The target was a putative transcriptional regulator from Bacillales.

Target sequence: MIVIKLKETMKAQGYNIGTLAEAAGMHRNGISKILRGVNSGIEYETLERLCKALSCKVGDIIEYVEEDSAE

Starting nanobody (VHH) sequence: QVQLQESGGGLVQAGGSLRLSCTTSGFTSDNYIVSWFRQAPGEEREFVGRINLRTGDIRYADSVKGRFTISRDNAKNTFYLQMNSLKTEDTAVYYCAAFDFSRQRSYWGQGTQVTVSS

Folding the sequences together gives this model.
């Protein structure tokens, strides 16, 4: 499944939704939607903006995690 | 195990300077953020600044920009917060923290008290 890692990655660097929106040049609603995990996708440009603002990699924002307990 | 311990807090007059130290151990890579936060009584914890160990990039909160400086001494595994032109509103317990990008986990020191008198 896809896990959104943005909340902890942004908090650790002292961002809230408003200050990250400003730093990334994004609307607050766009960040809030990603944090709720309700997106069916994220545009490449959105990922680039977040990575630049947070000085991080795409894998620090989203990650595919395999199910490990299902047999 | 990542561990952090702050030191260097104390009482200082407004306009004065103080340097805090954060001694670290247990970093297994440069995939960390080292941050300073502060908390005054009855207030929420406030971001002060951070250094990204992968990139060397440093960011400060607007309230301290130009007055506070983050630096590191790799030989001593120590990060510093140089605080200049101190104001009474800078009075707080100061914490250093490390964030592990890979584990998505933060590690915190115990804090050191800074008191700025007028």
């Amino acid at each position: 499944m896809i896990v959104i890692k943005l909340k902890e990655t942004m908090k650790a660097q002292g961002y809230n939704i408003g200050t990250l929106a400003e730093a990334a040049g994004m609307h607050r609603n766009g960040i809030s939607k990603i944090l709720r995990g309700v997106n069916s996708g994220i545009e490449y440009e959105t990922l680039e903006r977040l990575c630049k603002a947070l000085s991080c990699k795409v894998g620090d924002i989203i990650e595919y995690v395999e199910e490990d307990s299902a047999e | 195990q990542v561990q952090l311990q702050e030191s260097g807090g104390g009482l200082v007059q407004a306009g004065g300077s103080l340097r805090l130290s954060c001694t670290t151990s247990g970093f297994t890579s440069d995939n960390y953020i080292v941050s300073w936060f502060r908390q005054a009584p009855g207030e929420e914890r406030e971001f002060v600044g951070r250094i990204n160990l992968r990139t060397g990039d440093i960011r400060y909160a607007d309230s301290v920009k130009g007055r506070f400086t983050i630096s590191r001494d790799n030989a001593k595994n120590t990060f510093y917060l140089q605080m200049n032109s101190l104001k009474t509103e800078d009075t707080a317990v100061y914490y250093c923290a490390a964030f592990d990008f890979s584990r998505q986990r933060s590690y915190w020191g115990q804090g050191t008290q800074v008191t700025v008198s007028s």

All structures and binding changes described here were predicted by computation, and none was measured.

## Variant 1: N52Y

The binder's N52, in CDR2, hydrogen-bonded to the backbone of target S55. With N52Y, predicted affinity decreased relative to the starting design, which remained the baseline (the best design so far). No reliable pose emerged, so it is only a guess that the ring was too bulky.

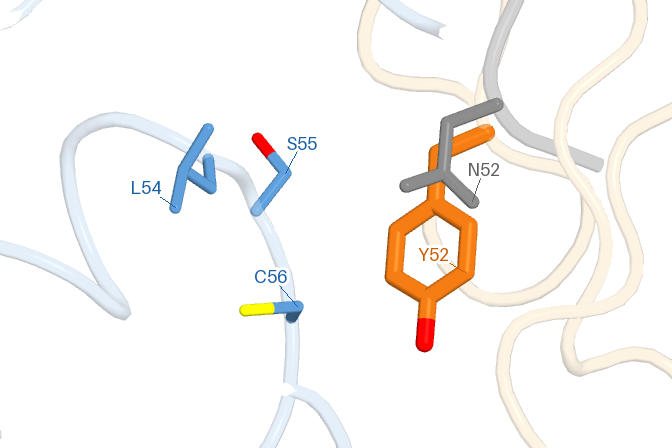
N52Y beside target L54, S55 and C56, with the old side chain gray, the new one orange and target residues blue. Dashes in these pictures mark polar contacts in a single prediction; only those that persist from model to model count as bonds in the text.

## Variant 2: F101L

F101L replaced a CDR3 ring that rested against target D60. The modelled interaction got stronger, and this variant became the baseline. Leucine kept that contact and reached target T9, while binder N31 gained a hydrogen bond to target D60. The smaller side chain may have let neighbouring loops settle closer.

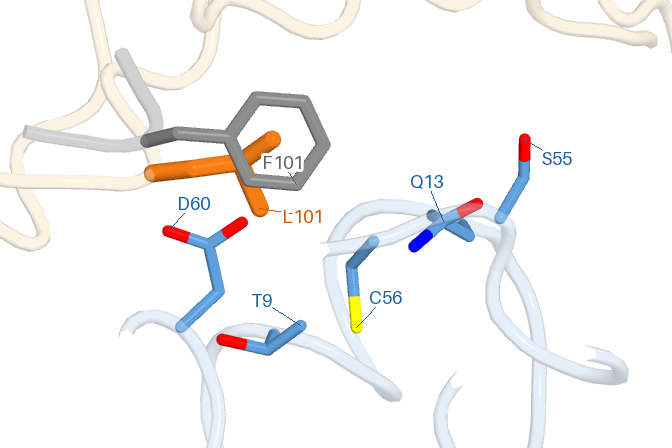
F101L among target T9, Q13, S55, C56 and D60.

## Variant 3: D57P

D57P altered a CDR2 aspartate that lay against target S55. The predicted effect was strongly negative. Proline still touched S55, and binder R54 gained a salt bridge to target D60, but N31 lost its bond to that residue and L101 left target T9. Proline's rigid backbone may have distorted the loop.

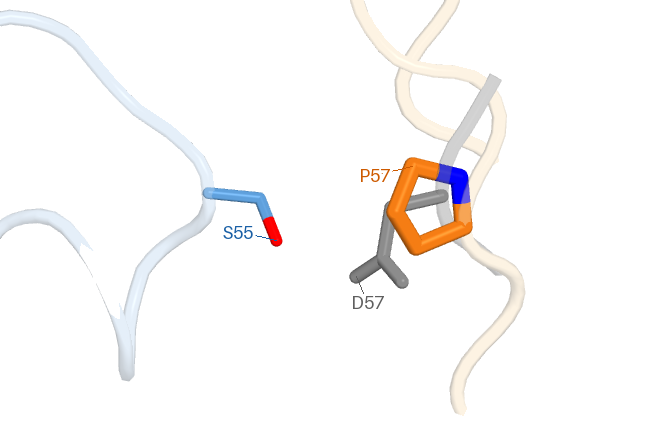
D57P next to target S55.

## Variant 4: N31F

N31F removed the CDR1 amide that hydrogen-bonded to target D60. Predicted affinity fell sharply, and the binder could not be placed with confidence. Phenylalanine cannot supply that bond, and its nonpolar ring probably suited the carboxylate poorly.

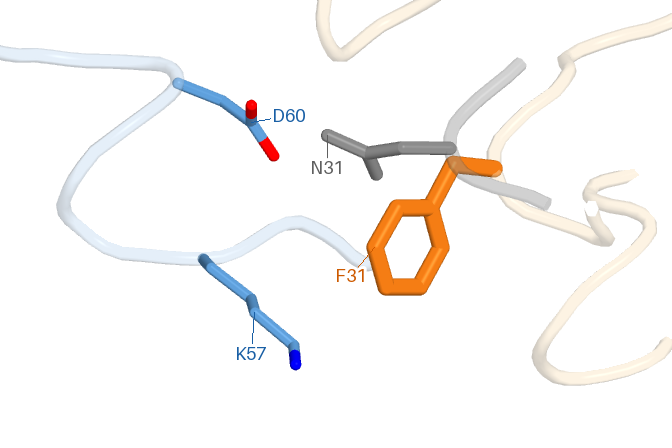
N31F near target K57 and D60.

## Variant 5: Q104H

In CDR3, Q104 leaned on target K5 and hydrogen-bonded to T9. Q104H was predicted to destabilize the complex greatly. Histidine touched target K5 and E8 but made no bond to T9; binder N31 also lost its bond to target D60, and L101 its contact with T9. In this background, the ring apparently disturbed more than its own site.

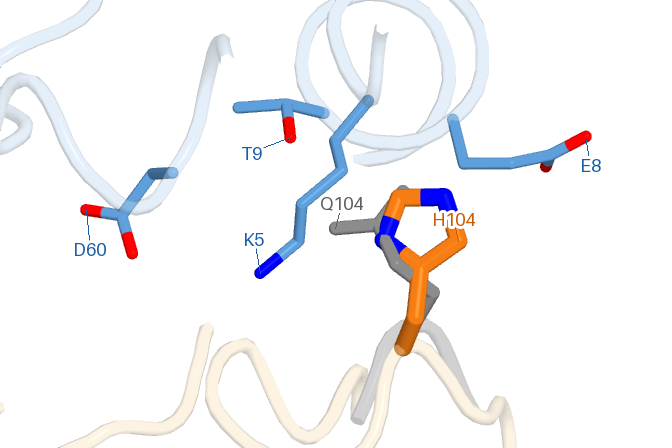
Q104H with target K5, E8, T9 and D60.

## Variant 6: F99W

F99W enlarged the CDR3 ring lying across the target's helical residues E8, T9 and A12. The modelled interface deteriorated badly, leaving no trustworthy pose. Tryptophan may have been too large for a closely fitted site.

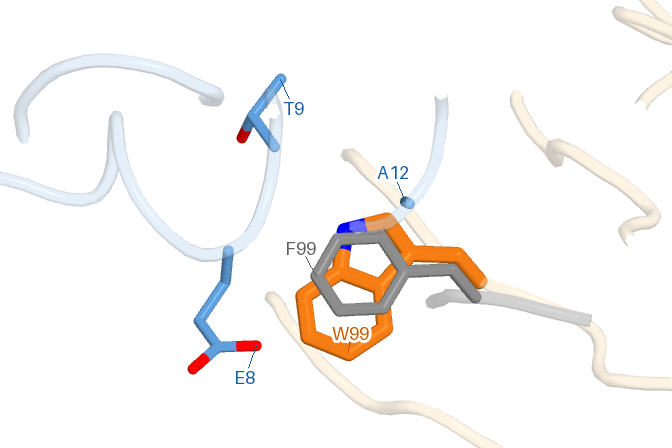
F99W beside target E8, T9 and A12.

## Variant 7: R54N + T55D + S102N

In CDR2, R54 pressed against target K57 despite their like charges, and binder T55 hydrogen-bonded to target S55. The backbone of CDR3's S102 bonded to target K5. With R54N + T55D + S102N, the modelled interaction got weaker. All three replacements only grazed their partners, so lost contact may have outweighed any relief from repulsion.

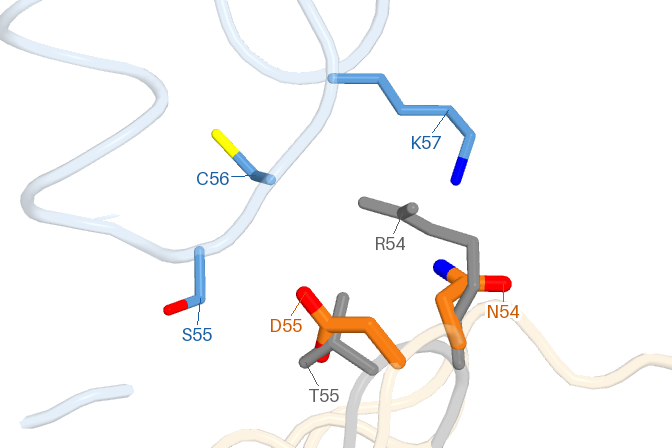
R54N + T55D near target S55, C56 and K57.

## Variant 8: S35L

S35L replaced a CDR1 serine that hydrogen-bonded to the backbone of target A12. A large decrease in predicted affinity followed. Leucine touched target Q13 instead, while binder R50 lost its packing on Q13, R59 its bond to that residue's backbone, and L101 its contact with target T9. Added bulk and the missing hydroxyl probably both mattered.

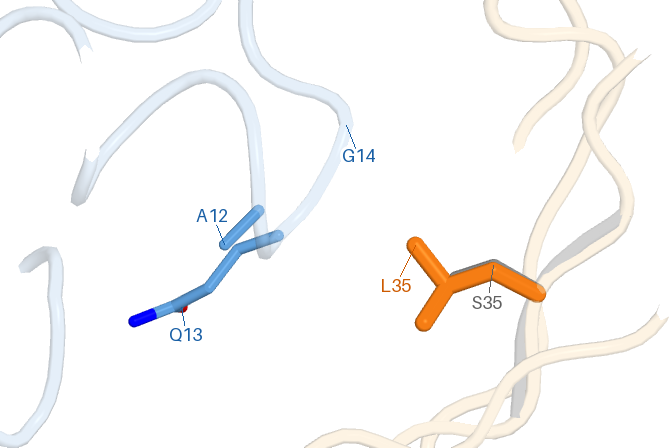
S35L with target A12, Q13 and G14, the old binder superimposed on the new pose.

## Variant 9: I33E + R50K + R59L

I33E + R50K + R59L changed residues surrounding target Q13. CDR1's I33 packed against it, while in CDR2, R50 hydrogen-bonded to it and R59 bonded to its backbone and to target Y15. The modelled interaction became far weaker. Without a dependable pose no single edit could be blamed, though disruption around Q13 was plausible.

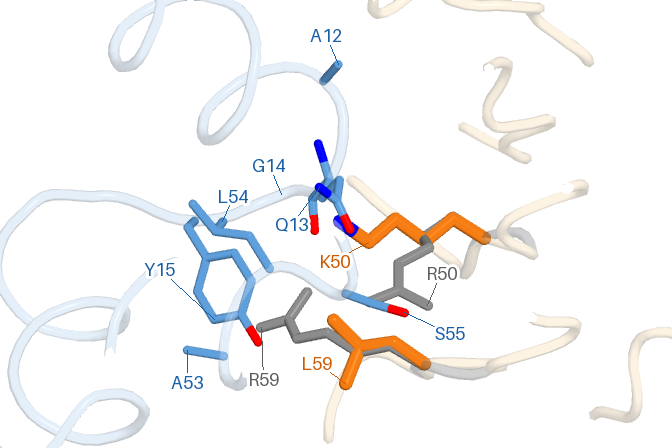
R50K + R59L, superimposed on the baseline pose, with target A12, Q13, G14, Y15, A53, L54 and S55.

## Variant 10: F99Y

F99Y added a hydroxyl to the ring covering target E8, T9 and A12. Predicted affinity dropped steeply, and the pose was uncertain. Together with F99W, this suggested little tolerance for extra size or polarity here.

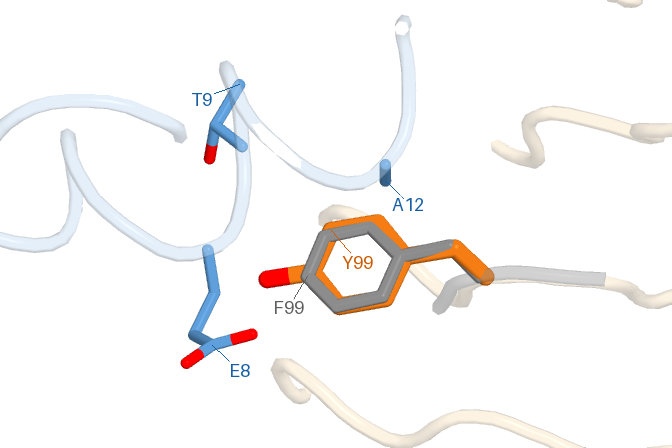
F99Y beside target E8, T9 and A12.

## Variant 11: I33V + N52S + Q104H

Binder I33 touched target Q13, N52 bonded to the target S55 backbone, and Q104 engaged target K5 and T9. With I33V + N52S + Q104H, the modelled interface improved, and all three edits entered the baseline.

Valine kept the Q13 contact, serine only brushed S55, and histidine packed against target K5, E8 and T9. Binder L101 traded target T9 for C56. Since Q104H alone had fared badly, the smaller residues at 33 and 52 perhaps let the binder shift to accommodate it. An edit's effect can depend on its companions.

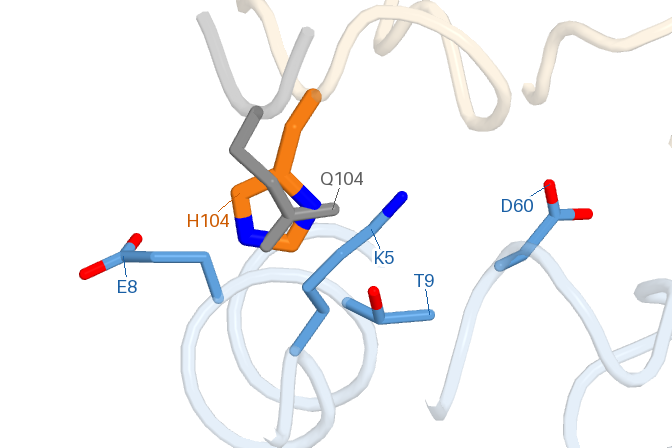
Q104H with target K5, E8, T9 and D60.

## Variant 12: N31G

N31G deleted a side chain that touched target K57 and hydrogen-bonded to D60. The predicted effect was negative. Glycine made no lasting target contact, supporting the idea that the amide anchored CDR1.

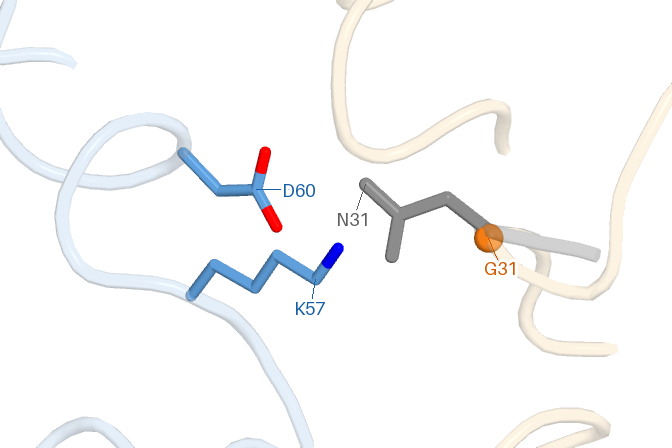
N31G near target K57 and D60.

## Variant 13: S35G + R54S + S102Y

Binder S35 bonded to the target A12 backbone, R54 lay against target K57, and S102 skimmed target K5 and D60. S35G + R54S + S102Y was predicted to destabilize the complex severely. No credible pose remained; losing the S35 hydroxyl may have contributed, but the edits could not be separated.

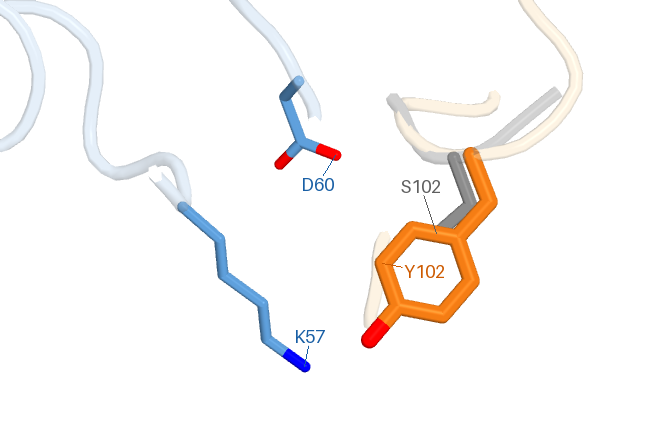
S102Y, superimposed on the baseline pose, near target K57 and D60.

## Variant 14: V33M + S102T + H104N

V33 contacted target Q13, S102 grazed target K5 and D60, and H104 covered target K5, E8 and T9. Predicted affinity decreased with V33M + S102T + H104N. Methionine added target A12 and the T102 backbone bonded to K5, but asparagine lost T9. Binder F99 exchanged target T9 for K11, and L101 left C56 for K5 and T9. These mixed changes offered no clear explanation.

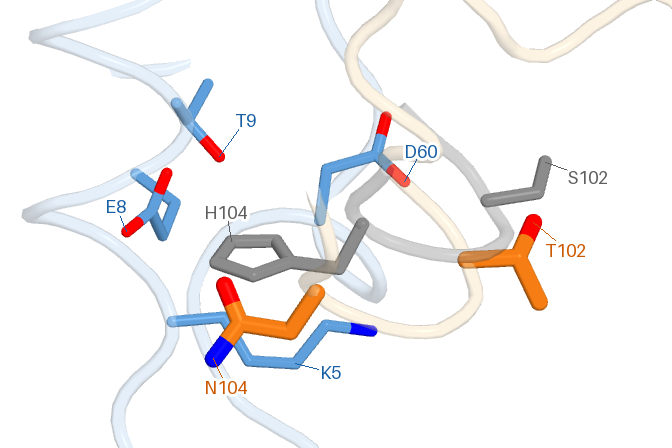
H104N + S102T with target K5, E8, T9 and D60.

## Variant 15: T55G + L101F + S102G

Binder L101 packed against target C56 and D60, while T55 lightly met target S55, and S102 target K5 and D60. T55G + L101F + S102G weakened the modelled interaction. Neither glycine held a contact. Phenylalanine added target T9 and framework F37 reached target G14, but N31 lost its D60 bond and H104 left T9. The ring, looser loops or both may have been responsible.

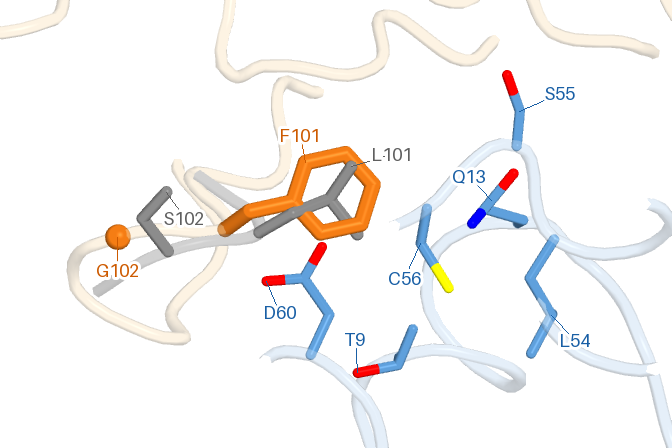
L101F + S102G among target T9, Q13, L54, S55, C56 and D60.

## Variant 16: L53V

L53V shortened a CDR2 residue with no persistent target contact. Predicted affinity increased, and the edit joined the baseline. Valine made no steady contact either, and H104 lost target T9, so the contacts did not explain the gain. An effect on loop shape was possible.

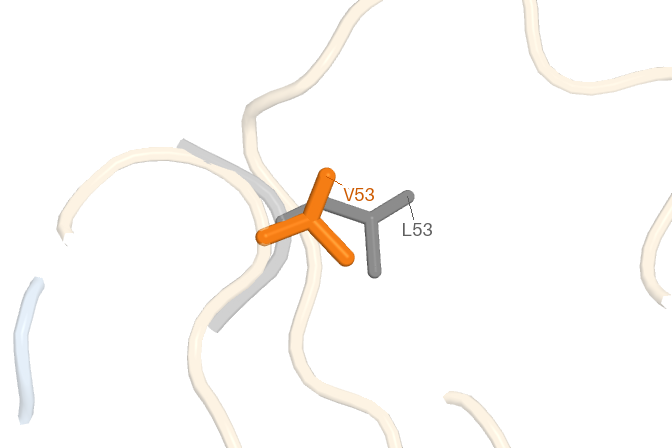
L53V, with no target residue close enough to draw.

## Variant 17: N31Q

N31Q lengthened the amide side chain that met target K57 and bonded to D60. The modelled interface deteriorated markedly. Glutamine only brushed K57 and missed D60, and binder T55 lost its hydrogen bond to target S55. The site apparently needed asparagine's length as well as its chemistry.

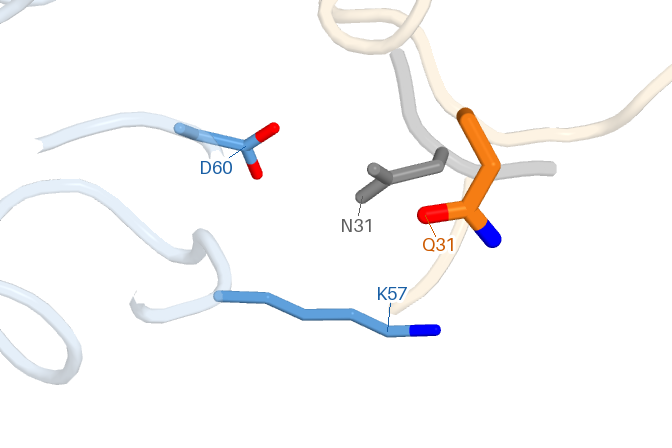
N31Q near target K57 and D60.

## Variant 18: S29D + D30N + S102R

CDR1's S29 and D30 had no stable target contacts, and S102 just reached target D60. For S29D + D30N + S102R, the predicted effect was negative. Positions 29 and 30 stayed unengaged, and arginine merely skimmed target K5 and D60. Binder N31 and T55 lost their bonds to target D60 and S55, a likely indirect cost.

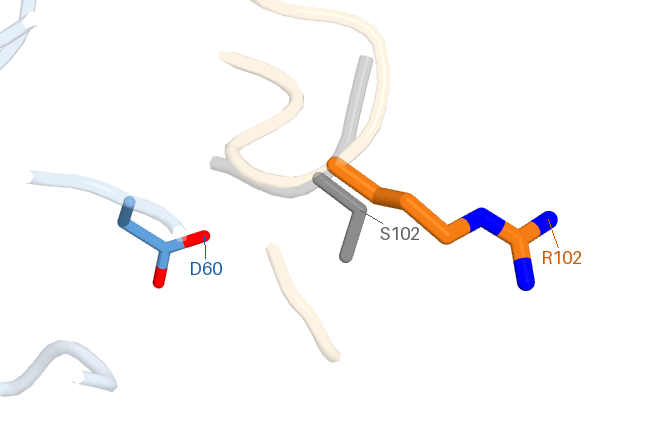
S102R next to target D60.

## Variant 19: V33Y

V33Y put a large ring where valine touched target Q13. The modelled interaction got weaker. Tyrosine packed against target T9 and Q13 and hydrogen-bonded to Q13 and the L54 backbone. However, binder R50 lost its bond to the target A53 backbone, and T55 its bond to target S55. The new contacts may have displaced more useful ones.

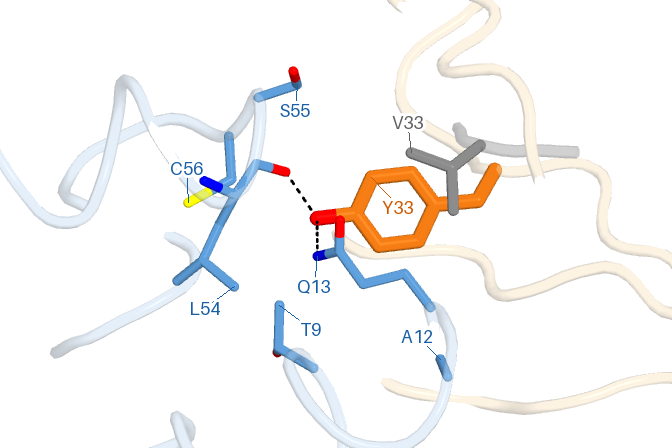
V33Y among target T9, A12, Q13, L54, S55 and C56.

## The resulting design

Variant 16 was the best overall, carrying I33V + N52S + L53V + F101L + Q104H. Its interface was confidently modelled, and its predicted affinity was far above that of the start.

Final sequence: QVQLQESGGGLVQAGGSLRLSCTTSGFTSDNYVVSWFRQAPGEEREFVGRISVRTGDIRYADSVKGRFTISRDNAKNTFYLQMNSLKTEDTAVYYCAAFDLSRHRSYWGQGTQVTVSS

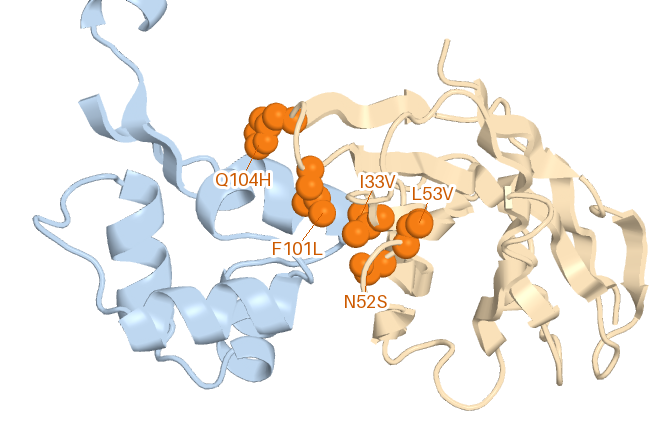
The whole final complex, with the target pale blue, the binder pale orange and side chains that differ from the start as orange spheres.

Along the target's K5 to Y15 stretch, the predictions favored phenylalanine at binder position 99 against the helix and a small hydrogen-bonding serine at 35 for the A12 backbone. Binder V33, F47 and R50 surrounded target Q13, while R59 held target Y15. Histidine at 104 suited target K5 and E8, but was favored only alongside V33 and S52.

Around target S55 to D60, the predictions favored asparagine at binder position 31 to bond with D60 and leucine at 101 against C56 and D60. Binder R54 and T55 supported this patch, with valine at 53 away from the contact surface. The predictions argued against bulk at 33 and 35, tyrosine at 52, larger or more polar rings at 99, proline at 57, and new contacts gained at the expense of existing hydrogen bonds.